Designing a minibinder against DnrO

The target is the DnrO protein from Xanthomonadales.

Target sequence: MKTRYAFPLLISTFVFASLPAIAQHEHDEHASHASPAAVAIPAQRHATDAPLRDGMARIRVALDELSHYEMGHMPQSVAVERVDAIKAATDSIFANCKLAPDADVALHAMLVPLLNGINAFRTDPADTSTVVAMRQAIADYPRVFDDPNWQPTADAGSEHAH

Starting binder sequence: QSAFRKFLPRFLAYARAALKKLAKKLKKKGKSKKGIKKSLSKFALKEAYQVWNAMDLNDEEDYEEFFEKMLEVVEEVLEELEQ

Here is the predicted structure of the unmutated complex.
Amino acid sequence: MKTRYAFPLLISTFVFASLPAIAQHEHDEHASHASPAAVAIPAQRHATDAPLRDGMARIRVALDELSHYEMGHMPQSVAVERVDAIKAATDSIFANCKLAPDADVALHAMLVPLLNGINAFRTDPADTSTVVAMRQAIADYPRVFDDPNWQPTADAGSEHAH
Amino acid sequence: QSAFRKFLPRFLAYARAALKKLAKKLKKKGKSKKGIKKSLSKFALKEAYQVWNAMDLNDEEDYEEFFEKMLEVVEEVLEELEQ
């Protein structure tokens, strides 16, 4: 009997086993890697609320600190704690932020890839490319959302302090 | 529980928008309805699985509901993709 369980257990088995295969189907990547969920930069940036601004600030701090892990200057256990902080901040945003529907969709288009990066890090914490992926997932945030705490001064903080 | 319950409807709205954009793009490329359904299902299941793992949840009934709702969104998008 192929289906001892209802739909969910069969799907769970399939989904877990087939996720790498789905990634291998990127031959038509223009359709999938163009990321139709990827952020369209709006003519006018979306408003933010305090839970969103606070959560994104915490994510930014943790990602900046993880540059030390990418350089080999941070123990892996500390990097795990920083990624856990990113996860907690993301959960807080999901629980508490309240946005207009189109803004909420745009936010999820960034936070869902961020969650995927968190999962990838947890699967292989030694793979520092997952930190790059997490940073890339939210790179467009200041161009999509009007967050006064997120100053996109590209080179102002590039003097390596961190 | 509380984070999952607040997350689910907002994630489904995101997923619907993403799947609609993907469906329209594939239709413009001349893909068949069967091909579109296959691509939408693959995208939806991949997103659902990755997000489920990231949420650190283990409730089997919530897992079942999450995946059922995602597949429902795929069907709704396919129905909206009429000629």

All structures and effects on binding described here are computed predictions, untested by experiment.

The first design combines S2→V and K31→Y, both in binder loops, and ranks better than the starting binder. Neither original residue holds a steady contact. In a shifted pose, V2 packs against target D91 and F94, while Y31 stays free. The nonpolar valine is the likelier contributor, although the substitutions are not tested separately. Both enter the running best.

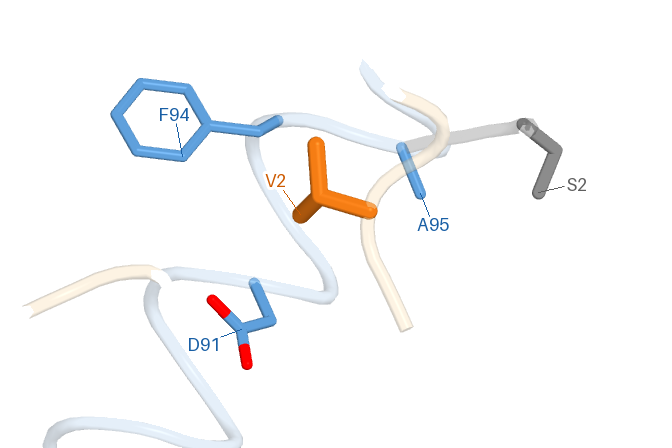
S2→V near target D91, F94 and A95, with the old binder overlaid on the new pose (old side chain gray, new orange, target residues blue). In every panel, a dashed line is a polar contact in that particular model; the description keeps to bonds found in a majority of the models.

Reversing both, with V2→S and Y31→K, while adding A13→L in helix 1 gives a design that ranks worse. Leucine lies against target P101 and V105, where alanine only grazed V105, but serine gives up the packing on target D91 and F94. That loss may outweigh the new contact.

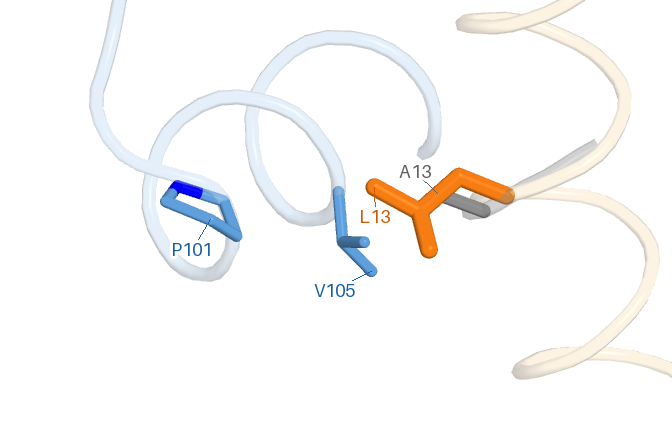
A13→L beside target P101 and V105.

The next design pairs V2→S with K42→R in helix 2, and it also ranks worse. The lysine had no steady partner, and arginine merely brushes target S32. Position 2 again loses its packing, this time with binder Y31 retained, which strengthens the case for valine.

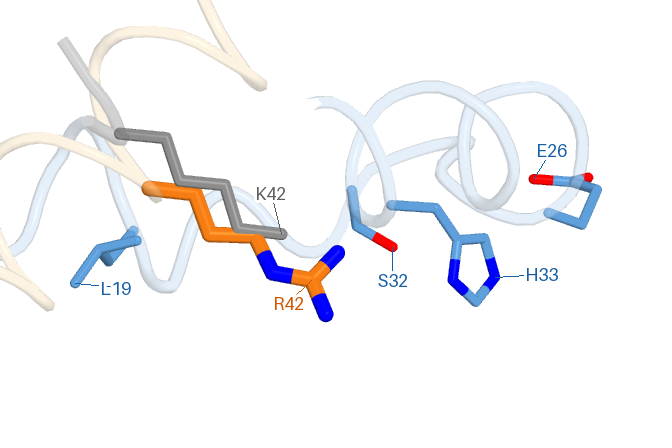
K42→R with target L19, E26, S32 and H33.

On its own, A17→L in helix 1 ranks worse than the running best. A glancing contact with target V105 becomes real packing, so the local contacts do not explain the result. The binder shifts, perhaps accommodating the larger side chain at a cost elsewhere.

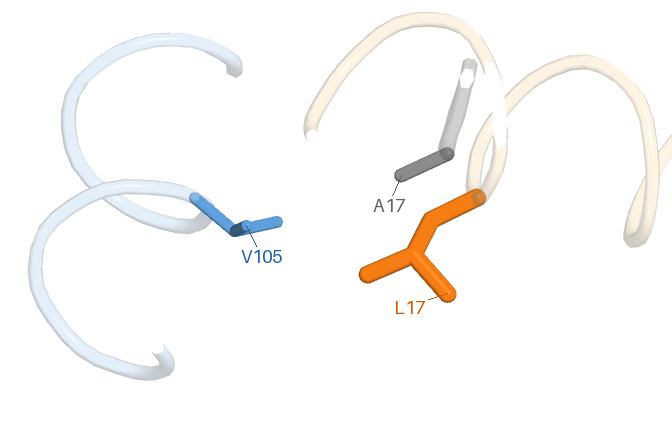
A17→L beside target V105.

With M55→L in helix 2, the design ranks better and becomes the running best. Methionine only skimmed target K87, D91 and F94, whereas leucine settles against target F94 and L115. The gain probably comes from covering these hydrophobic side chains more fully.

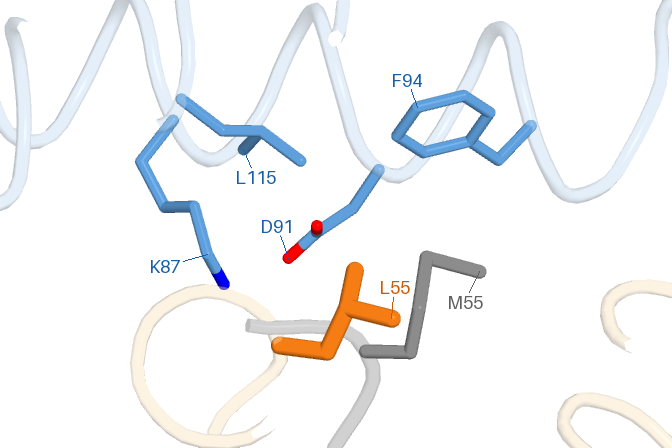
M55→L among target K87, D91, F94 and L115.

Together, A18→V and K21→Q in helix 1 leave the ranking about the same. Position 18 loses a faint contact with target P36. Position 21 trades light contacts with target P36, A38 and A40 for closer packing on A38. Neither substitution is kept.

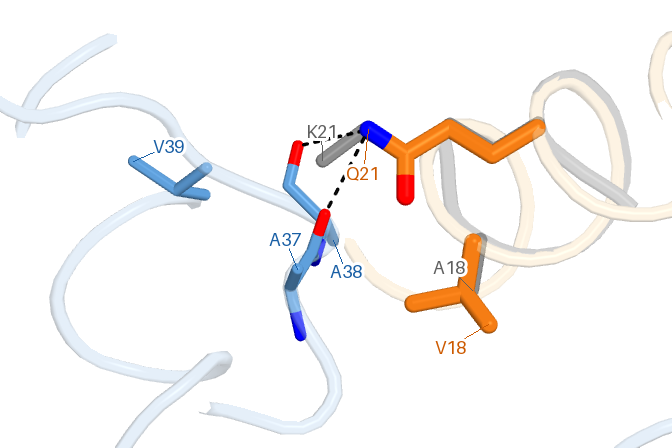
K21→Q and A18→V near target A37, A38 and V39, with the old binder overlaid on the new pose.

The design carrying F11→A in helix 1 ranks far worse. Phenylalanine rested on target V112, and with alanine the binder cannot be placed reliably, so its new contacts are unknown. A methyl group presumably cannot replace the ring's broad hydrophobic surface.

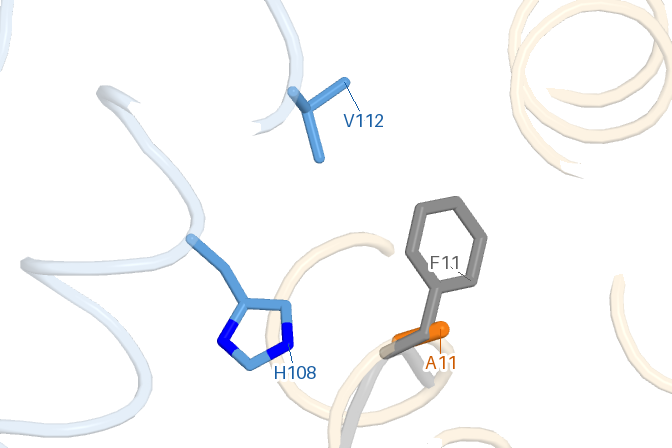
F11→A near target H108 and V112, with the variant overlaid on the earlier design's pose.

At the same position, F11→Y ranks about level with the running best. Tyrosine packs against target V112 as phenylalanine does, suggesting that the ring matters and the added hydroxyl is simply tolerated. The binder keeps F11.

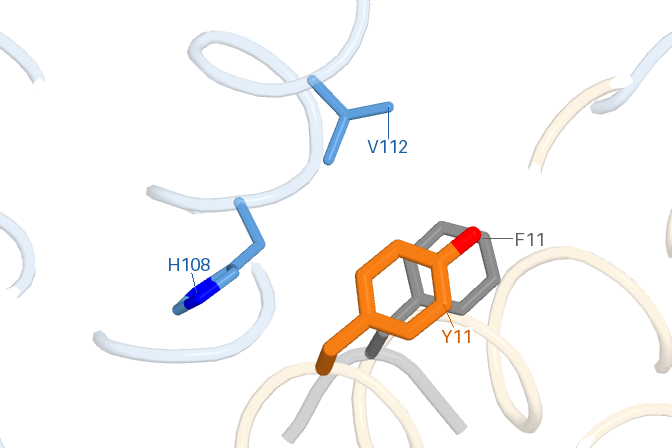
F11→Y beside target H108 and V112.

Combining K21→Q in helix 1 with G35→E and L55→M in helix 2 makes the design rank far worse. Position 21 still touches the target only lightly, and position 35 has no steady contact either way. Methionine loses leucine's packing on target F94 and L115 and just reaches K87. This is a plausible cause, although an effect of the added glutamate cannot be excluded.

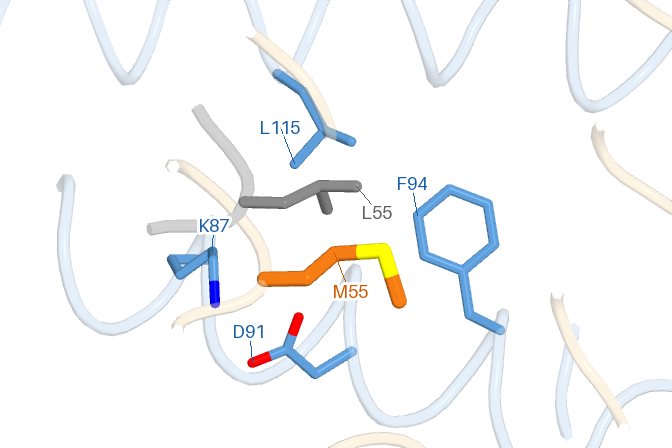
L55→M with target K87, D91, F94 and L115.

Another design joins L55→M to L22→R in helix 1 and L57→Y in a loop, and it ranks far better. Arginine gives up leucine's contact with target A34, and neither residue at position 57 steadily engages the target. In the shifted pose, however, methionine keeps the packing on target F94 and L115. Binder V2 also gains packing on target F94 and A95, as does binder K6 on A95. The benefit may therefore lie in how the whole binder sits, and no single substitution can take the credit. All three pass into the running best.

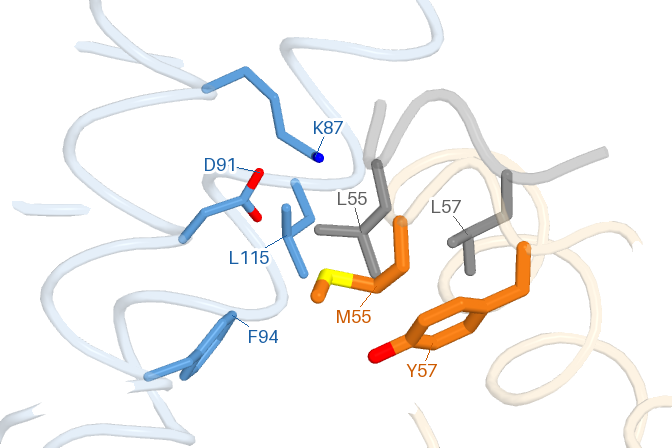
L55→M and L57→Y with target K87, D91, F94 and L115.

The helix 2 pair K42→Q and Q50→S ranks about the same and is not kept. Position 42 loses the contact that lysine now makes with target I22. Serine preserves the hydrogen bond to target N116, but not glutamine's packing there or the backbone hydrogen bond with target N119. Binder R10 also loses its bond to the backbone of target C97. These contacts seem dispensable in this setting.

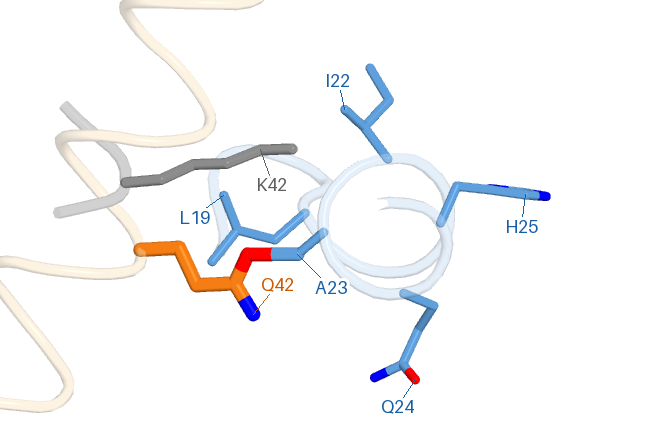
K42→Q with target L19, I22, A23, Q24 and H25.

Introducing E60→P in helix 3 makes little difference to the ranking. Glutamate only grazed target A6, and proline has no lasting contact. Proline often disrupts helices, but may be tolerated this close to the start of one. The running best retains E60.

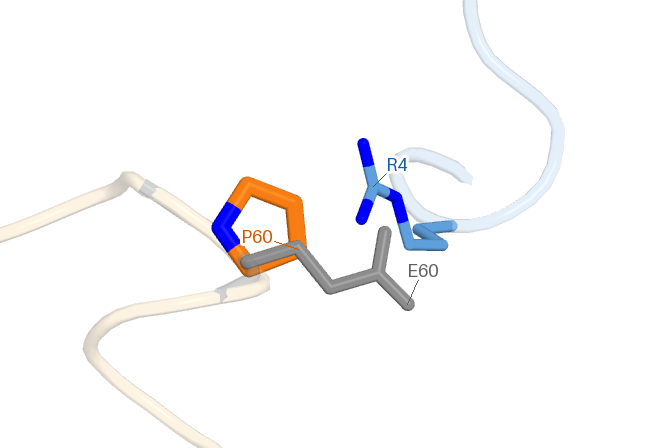
E60→P near target R4, with the old binder overlaid on the new pose.

The loop substitution N58→T ranks about the same. Neither small polar side chain holds a target contact, which fits the neutral result, and N58 stays.

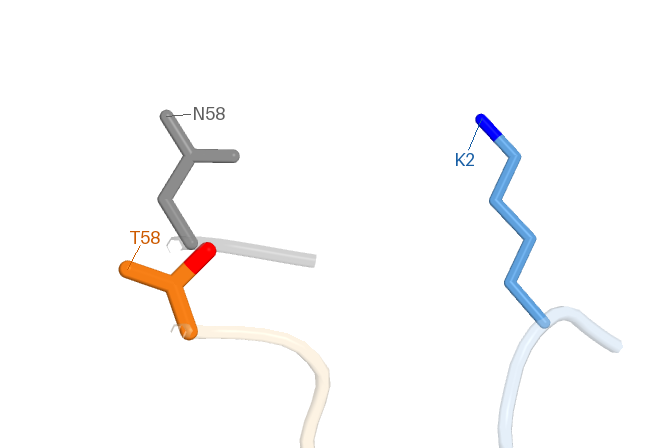
N58→T with target K2.

A design with F7→V in helix 1, K38→R in helix 2 and Y57→F in the loop ranks far worse. Arginine packs against target F16, where lysine only brushed target H25, and position 57 remains free. Valine loses the contact that binder F7 made with target F94. Removing this aromatic pairing is the likeliest cause, though it is not tested alone.

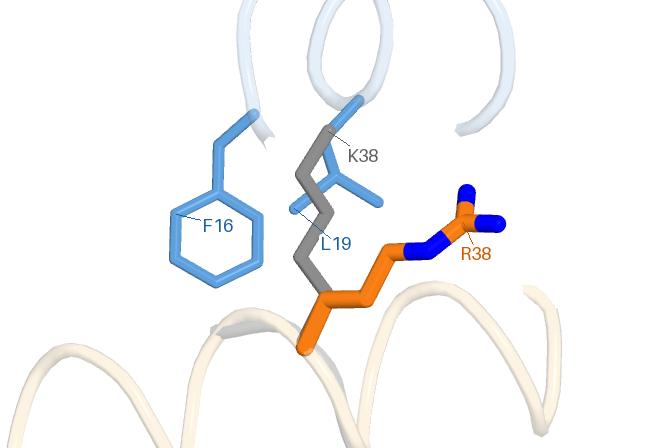
K38→R near target F16 and L19, with the old binder overlaid on the new pose.

Applied to the current running best, A18→V and K21→Q again rank about the same and are not kept. Neither original residue has a steady contact in this pose. Valine gains none, glutamine skims target A37 and A38, and binder A54 loses a backbone hydrogen bond with target K87 at no evident cost.

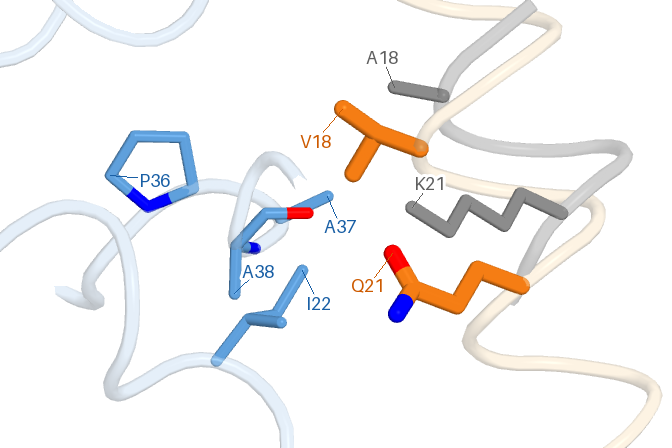
K21→Q and A18→V with target I22, P36, A37 and A38.

The best design overall carries S2→V, L22→R, K31→Y and L57→Y, with methionine restored at position 55. It ranks far better than the starting binder, and its interface is predicted with confidence.

Final binder sequence: QVAFRKFLPRFLAYARAALKKRAKKLKKKGYSKKGIKKSLSKFALKEAYQVWNAMDYNDEEDYEEFFEKMLEVVEEVLEELEQ

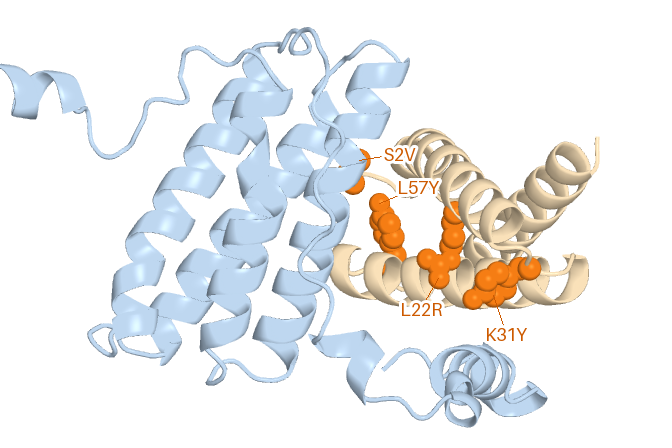
The final complex, with the target pale blue, the binder pale orange and side chains that differ from the start as orange spheres.

The predictions favor a binder that covers target F94, A95, V112 and L115 with hydrophobic side chains. That means valine rather than serine at binder position 2, probably phenylalanine at 7, an aromatic ring at 11, and leucine or methionine at 55, provided the pose lets it reach target F94 and L115.

Other modeled contacts come from positions that are never varied. Binder R10 forms a salt bridge with target D104, and binder D56 pairs with target K87 and R122, suggesting that both charges are worth keeping. Binder Y14 covers target H108, A109 and V112, while binder L45, Y49 and F67 meet target L19, F16 and V15, respectively. Position 50 accepts glutamine or serine as a hydrogen-bond partner for target N116. The predictions argue against shrinking the rings at binder positions 7 and 11, placing leucine at 17, or trading packing around target F94 for new contacts elsewhere.